Student: How does a nanobody grip a site where acidic side chains and lysines lie right beside tryptophans and leucines? That is the problem on this target, a Primase C-terminal 2 domain-containing protein from Bacteroidota.

The target sequence is: MTFSEFQDSLQNDQPPAGLSDALRALWYAGKDDWDRSHDVAQDIHTPDGSWIHAYLHRWEGDDWNANYWYRRAGRTMPKTSLKEEWKQITETILSI

The starting nanobody is: QVQLQESGGGLVQPGGSLRLSCAASGSIFGFSTIGWYRQVPGKERELVATITFIDVIKFADSARGRFTISRGNAKNTVYLQMNNLKPEDTAVYYCWSERRIRGITETWGQGTQVTVSS

The two are predicted to dock like this:
Amino acid sequence: MTFSEFQDSLQNDQPPAGLSDALRALWYAGKDDWDRSHDVAQDIHTPDGSWIHAYLHRWEGDDWNANYWYRRAGRTMPKTSLKEEWKQITETILSI
Amino acid sequence: QVQLQESGGGLVQPGGSLRLSCAASGSIFGFSTIGWYRQVPGKERELVATITFIDVIKFADSARGRFTISRGNAKNTVYLQMNNLKPEDTAVYYCWSERRIRGITETWGQGTQVTVSS
């Protein structure tokens, strides 16, 4: 699945079948549904899950909690916009 | 604490154009789904268009092809560009936002009148 196909799927009311948990969390984030994105992401116990979790806390403005999860992902809080980071996370996960 | 202020309404002839602006004050406006609803007296408010934080856009059928929605550079402003206006587009247009963080919070602007008449 390409980034363009993933982004186009956000026009639908339901995520595409067969998305990984990480992609499903990002799909809900793309729908501006923080609660569902966070529910999915909090159960992903990988660096990618930690990165998505950090993104969500940056989105809500909880910088302390966001920094905790960035560290667990092996990253630091970026200076780019939330939209740019969402794209970066999604493209990174789709490429792997 | 988010407050929404619409502007850009007015009187226009059929076939004309208007650009509505919605400016937010207070907290994180750019982290919400933002949209426009309209209301004709005696009827329910109806969706016109929405835009998510990552610029996913939806239009009502009545708006598709004639209206566009976009975010301003400042992230705290959303625009509704209305082209080829028709008398049936006459309504009060409301900016609306929805934030889905630990529950659902809606915020409505005060509305701006759009009148399409000869």

Tutor: It has to accommodate charged and oily surfaces together. All structures and outcomes here are computed, with no measured affinities behind them. Numbering is sequential along each chain, with no antibody scheme. We compare each mutant with the reference, meaning the best design so far.

Student: Suppose I only keep substitutions that improve binding. Does G to S at position 103 qualify?

Tutor: It doesn't; predicted binding falls sharply. The binder's G103, in CDR3, hydrogen bonds through its backbone to target D35. With serine, the complex can't be modelled reliably. Glycine has no side chain and allows unusual backbone angles, so either crowding or strain could be responsible.

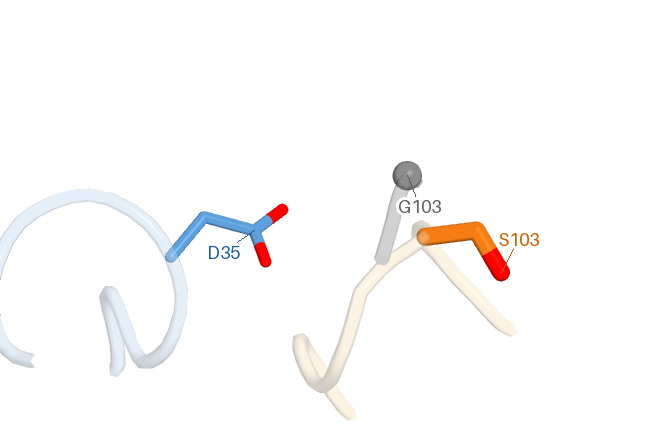
G to S at binder position 103 near target D35, with the old side chain gray, the new one orange and the target's residues blue. Throughout, dashed lines are the polar contacts of just the one model drawn; the discussion ignores those that don't recur across predictions.

Student: What's the likely effect of T to H at position 52?

Tutor: Likely a large loss in binding. The binder's T52, in CDR2, rests against target D32, whereas the histidine mutant has no dependable placement. I infer that an imidazole ring fits poorly where the compact threonine sits.

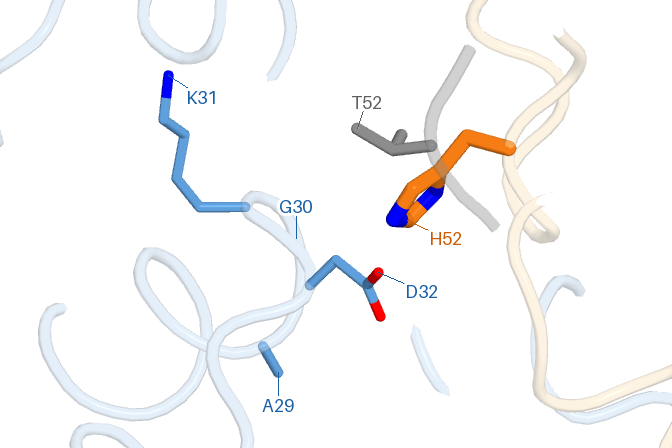
T to H at binder position 52, with target A29, G30, K31 and D32.

Student: True or false: G to K at position 103 would favor binding.

Tutor: False; it is predicted to disfavor binding strongly. Lysine might seem a natural partner for target D35, but glycine makes that contact through its backbone, and this mutant's pose is uncertain. A complementary charge apparently can't make up for replacing glycine.

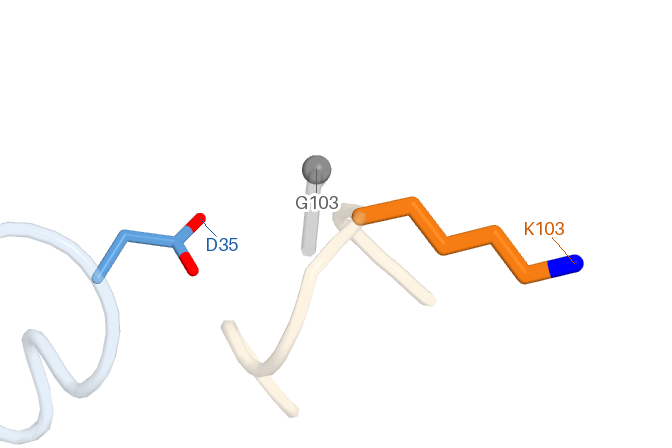
G to K at binder position 103, with target D35.

Student: What happens to binding with R to A at position 102?

Tutor: It likely goes down. The binder's R102, in CDR3, lies against target W34, forms a salt bridge with E60 and hydrogen bonds to D35 through its backbone. Alanine yields no trustworthy complex. It lacks both arginine's reach and its charge, so we can't tell which matters more.

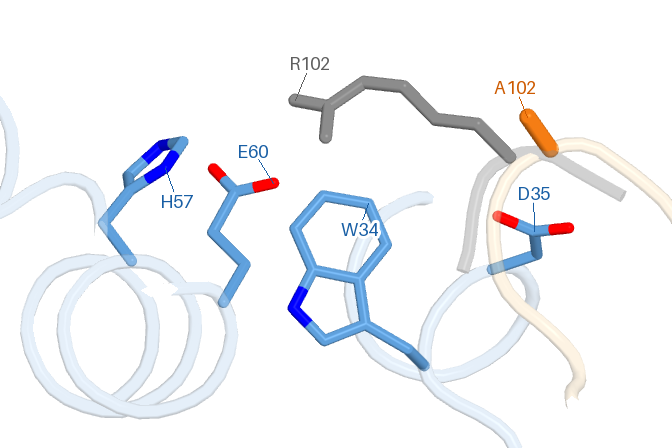
R to A at binder position 102, with target W34, D35, H57 and E60.

Student: Would ordering I to Q at position 54 give me a better binder?

Tutor: No, a worse one is predicted. The binder's I54, in CDR2, nestles among target G30, K83 and W86. The glutamine mutant can't be placed with confidence. A polar amide is probably a poor match for a tryptophan ring and the hydrocarbon stem of a lysine.

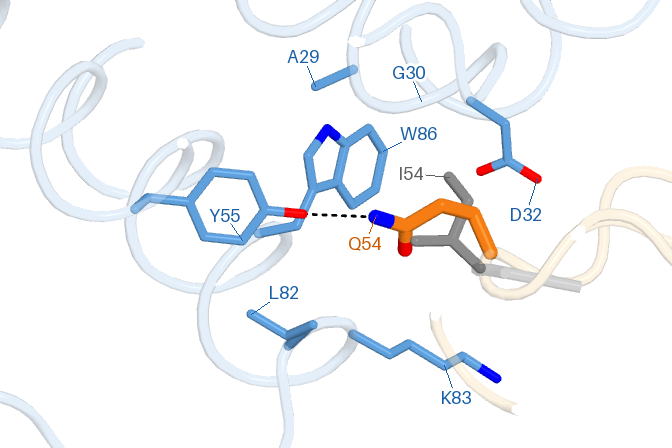
I to Q at binder position 54, with target A29, G30, D32, Y55, L82, K83 and W86.

Student: Quick check on R to I at position 100: gain, loss, or wash?

Tutor: A predicted gain, and this mutant becomes the reference. In CDR3, the binder's R100 touches target D33 and forms a salt bridge with it, while pairing backbone to backbone with W34 and D35. Isoleucine gives up the salt bridge and the D35 hydrogen bond, keeps the W34 bond, and leans on both D33 and D35. Salt bridges exposed to water often contribute little, and a branched side chain may better support the backbone pairing.

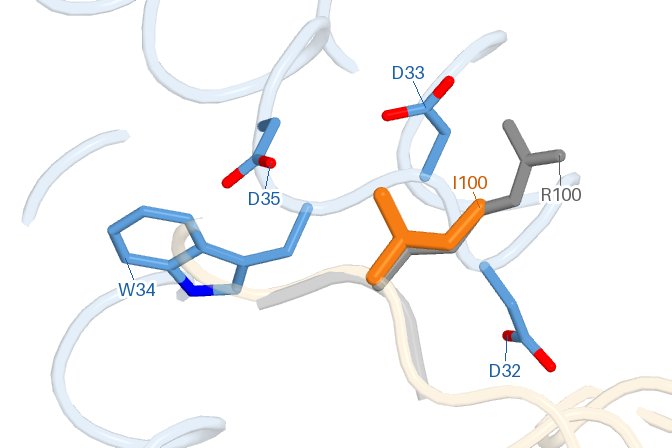
R to I at binder position 100, with target D32, D33, W34 and D35.

Student: Does G to Y at position 103 qualify as an improvement?

Tutor: It doesn't; modelled binding drops steeply. The reference has glycine's backbone bond to target D35, but tyrosine leaves no reliable arrangement to inspect. Its ring could offer packing surface, yet this position seems to have no use for it.

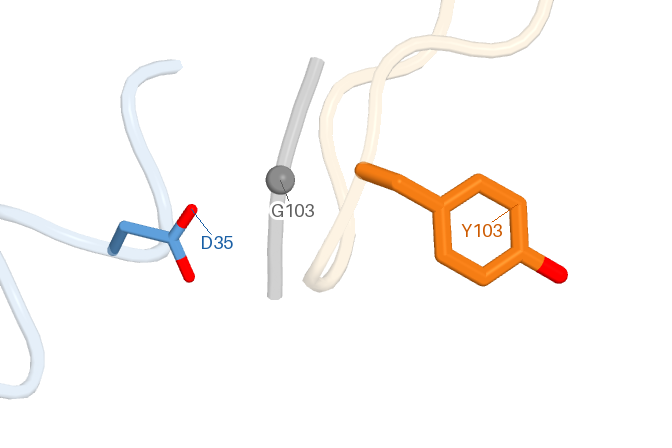
G to Y at binder position 103, with target D35.

Student: What should I expect from V to L at position 56?

Tutor: Likely a loss in binding. The binder's V56, in CDR2, contacts target L10, and leucine reaches both L10 and Q11. The added contact doesn't explain the decline, though valine's shorter, beta-branched shape may suit the loop better.

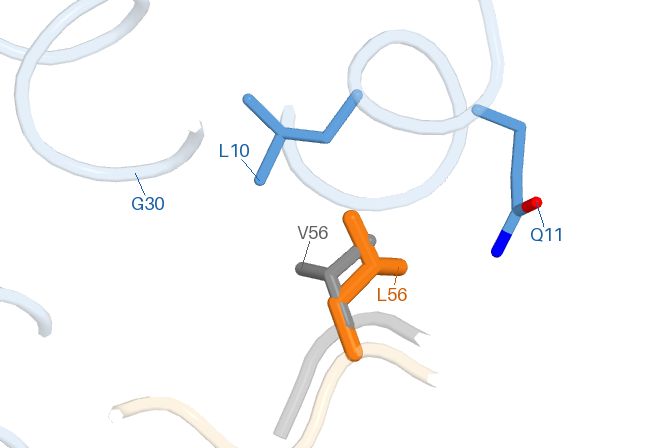
V to L at binder position 56, with target L10, Q11 and G30.

Student: True or false: relative to the reference, I to V at position 100 would favor binding.

Tutor: False; it is expected to disfavor binding. Like isoleucine, valine touches target D33 and D35 and pairs with the W34 backbone, and it even restores the backbone bond to D35. Those contacts don't account for the result. Perhaps isoleucine's extra carbon fills the space more completely.

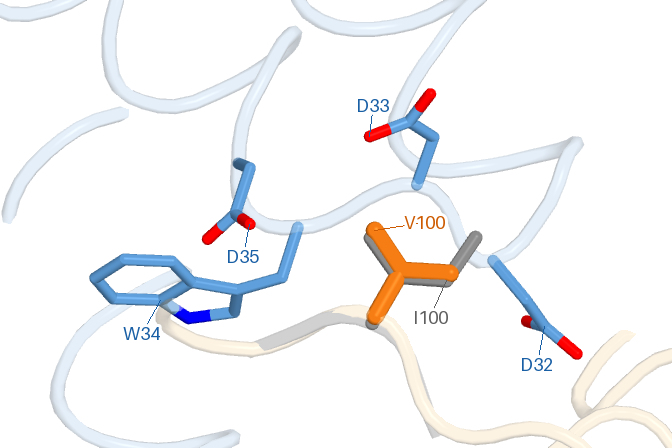
I to V at binder position 100, with target D32, D33, W34 and D35.

Student: What happens to binding in the mutant with G to A at position 103?

Tutor: It likely goes far down. Merely adding a methyl group to the residue that bonds with target D35 makes the pose uncertain. Alongside serine, lysine and tyrosine, this suggests that the position needs glycine's tiny size or its backbone freedom.

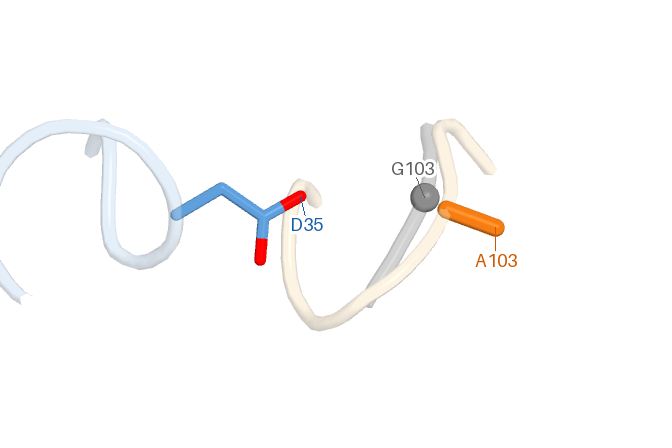
G to A at binder position 103, with target D35.

Student: Would I to N at position 100 give me a better binder than I have now?

Tutor: No, a much worse one by prediction. Isoleucine lies along target D33 and D35 and pairs with the W34 backbone, while asparagine gives no convincing complex. It is similar in size but polar and not beta-branched, so it may supply neither the packing nor the backbone preference.

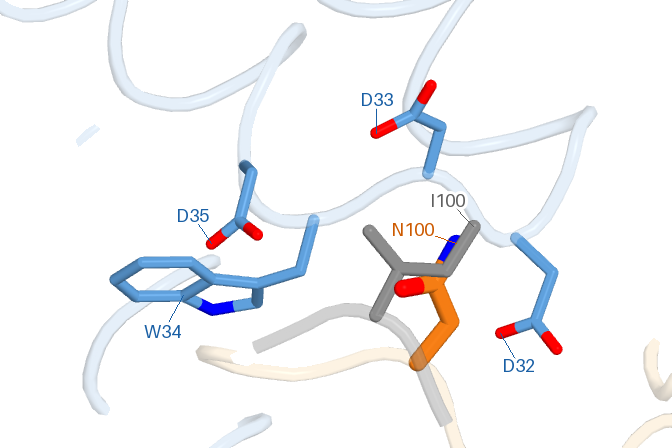
I to N at binder position 100, with target D32, D33, W34 and D35.

Student: And F to R at position 31: gain, loss, or wash?

Tutor: A computed gain, so the reference now carries R31 and I100. The binder's F31, in CDR1, sits against target W59 and L82. Arginine keeps the L82 contact, hydrogen bonds to the backbones of target R58 and W59, and also bonds to W59 through its own backbone. Its guanidinium group plausibly satisfies carbonyl oxygens that a phenyl ring cannot.

Other contacts shift too. Binder F53 settles against target D32 and W59, and binder I100 regains the backbone bond to D35, while binder I57 loses its bond to target Q11.

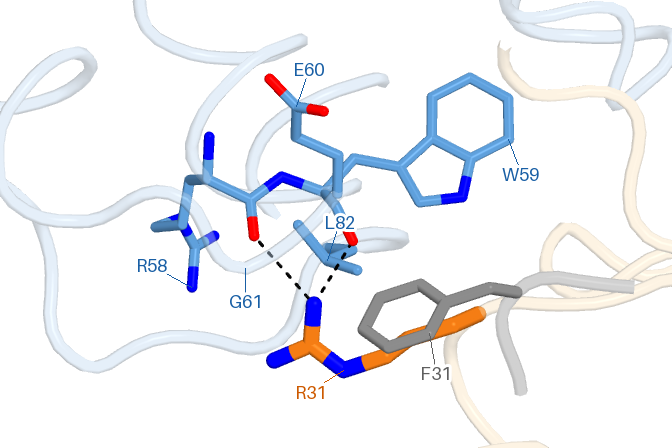
F to R at binder position 31, with target R58, W59, E60, G61 and L82.

Student: Does T to S at position 52 make the cut?

Tutor: It doesn't; predicted binding goes down a long way. Threonine touches target D32, but serine holds no lasting contact with the target. Binder F53 also loses its backbone bond to D32, and binder I100 loses its D33 contact and D35 backbone bond. Since serine keeps the hydroxyl, threonine's methyl probably helps seat this part of the interface.

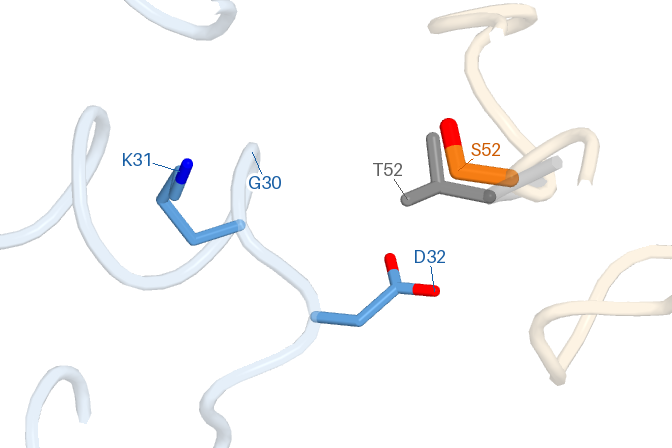
T to S at binder position 52, with target G30, K31 and D32.

Student: What's the likely effect of F to L at position 53?

Tutor: Likely a large gain, and L53 joins R31 and I100 in the reference. In CDR2, the binder's F53 touches target D32, W59 and L82. Leucine gives up L82 but retains the others, along with the backbone bond to D32. Binder R31 trades its L82 contact and R58 bond for contact with target E60, and binder D55 comes to rest on target K83. The smaller side chain may let its neighbors settle more closely, although the contacts alone don't explain so large a change.

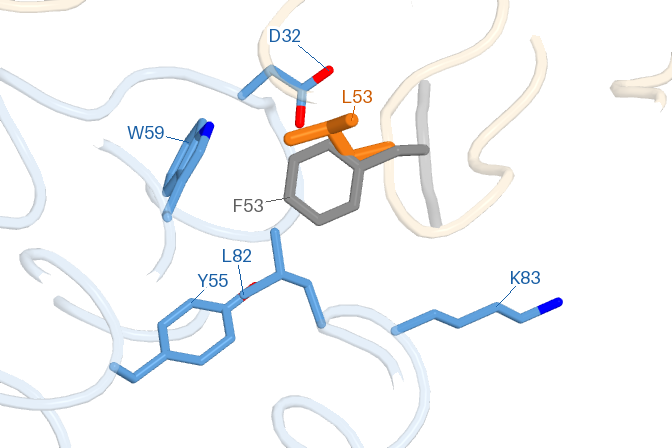
F to L at binder position 53, with target D32, Y55, W59, L82 and K83.

Student: True or false: I to L at position 54 would favor binding.

Tutor: False; the prediction is weaker binding. Leucine meets the same target residues, G30, K83 and W86, but the neighboring binder D55 loses its packing against K83. These side chains are isomers, so the position of the branch appears to matter.

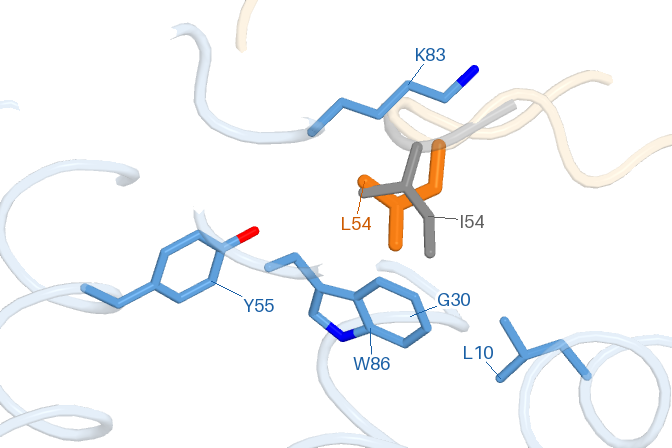
I to L at binder position 54, with target L10, G30, Y55, K83 and W86.

Student: What happens to binding with I to T at position 54?

Tutor: It likely goes down. Threonine still touches target G30 and W86 and adds a hydrogen bond to the G30 backbone, but loses K83. Binder L53 leaves target W59, and binder R31 swaps its E60 contact for a bond to the target's R58 backbone. With glutamine and leucine in mind, I infer that this spot wants both isoleucine's branching and its nonpolar bulk.

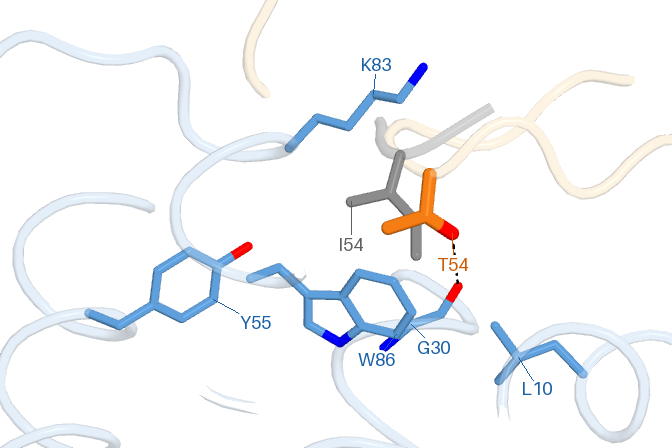
I to T at binder position 54, with target L10, G30, Y55, K83 and W86.

Student: Would ordering L to A at position 53 get me a better binder?

Tutor: No, a worse binder is expected. Alanine preserves the backbone bond to target D32 but loses leucine's packing against D32 and W59, and binder R31 shifts from target E60 to L82. An intermediate size seems to suit this position, with phenylalanine perhaps too bulky and alanine too short.

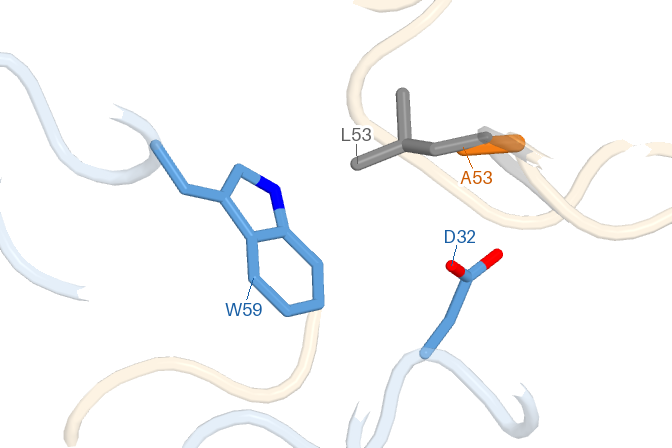
L to A at binder position 53, with target D32 and W59.

Student: With L53 in place, is T to S at position 52 a gain, loss, or wash?

Tutor: A predicted loss, though milder than before. In this reference, threonine hydrogen bonds to the target's G30 backbone as well as touching D32. Serine only grazes those residues, and binder R31 exchanges its E60 contact for a bond to the target's R58 backbone. The methyl appears useful in both backgrounds.

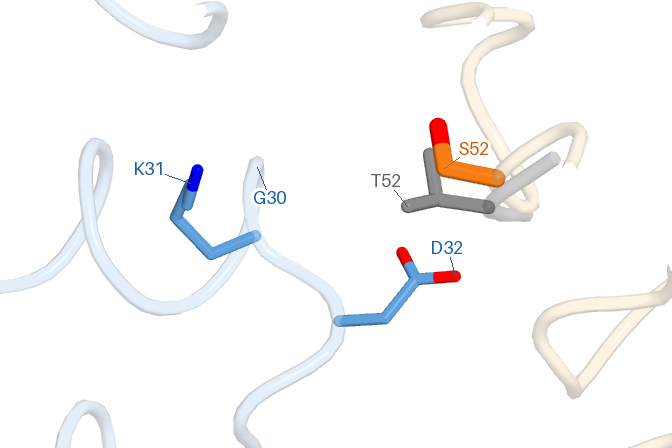
T to S at binder position 52, with target G30, K31 and D32.

Student: Which design is best overall?

Tutor: The one with F to R at position 31, F to L at position 53 and R to I at position 100. It is predicted to bind far better than the start, and its interface is modelled with confidence.

Its sequence is: QVQLQESGGGLVQPGGSLRLSCAASGSIFGRSTIGWYRQVPGKERELVATITLIDVIKFADSARGRFTISRGNAKNTVYLQMNNLKPEDTAVYYCWSERIIRGITETWGQGTQVTVSS

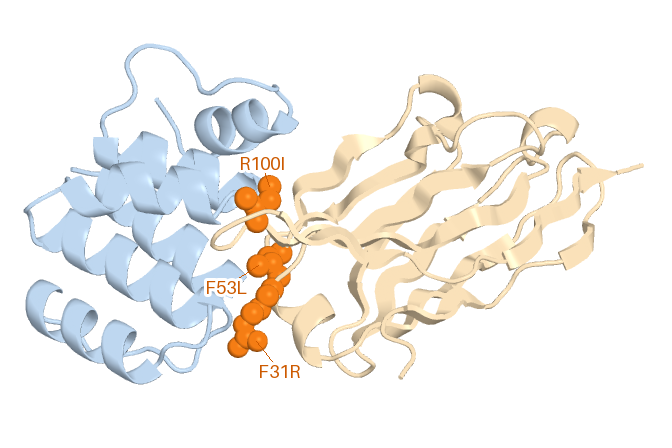
The whole final complex, with the target pale blue, the binder pale orange and the side chains that differ from the start as orange spheres.

Student: So what does this target want from a binder?

Tutor: The predictions favor close fit and backbone hydrogen bonds around the target's stretch from D32 to D35. In the binder's CDR3, that means isoleucine at 100, arginine at 102 reaching target W34 and E60, and glycine at 103. In CDR1, arginine at 31 bonds to the target backbone at W59 and E60. In CDR2, they favor threonine at 52, a medium nonpolar leucine at 53, isoleucine at 54 against target W86, and compact valine at 56 against target L10.

The model also shows binder T33 bonding to target D32, I57 bonding to Q11 and I101 touching W34 and E60, with salt bridges from binder D55 to target K83 and binder K58 to target D13. No substitution probes those positions.

The predictions argue against adding a side chain at 103, removing arginine's at 102, putting polar residues at 54 or 100, and making 52 larger or smaller. Even near-identical replacements can lower predicted binding, and an extra contact or an opposite charge is no guarantee of a gain.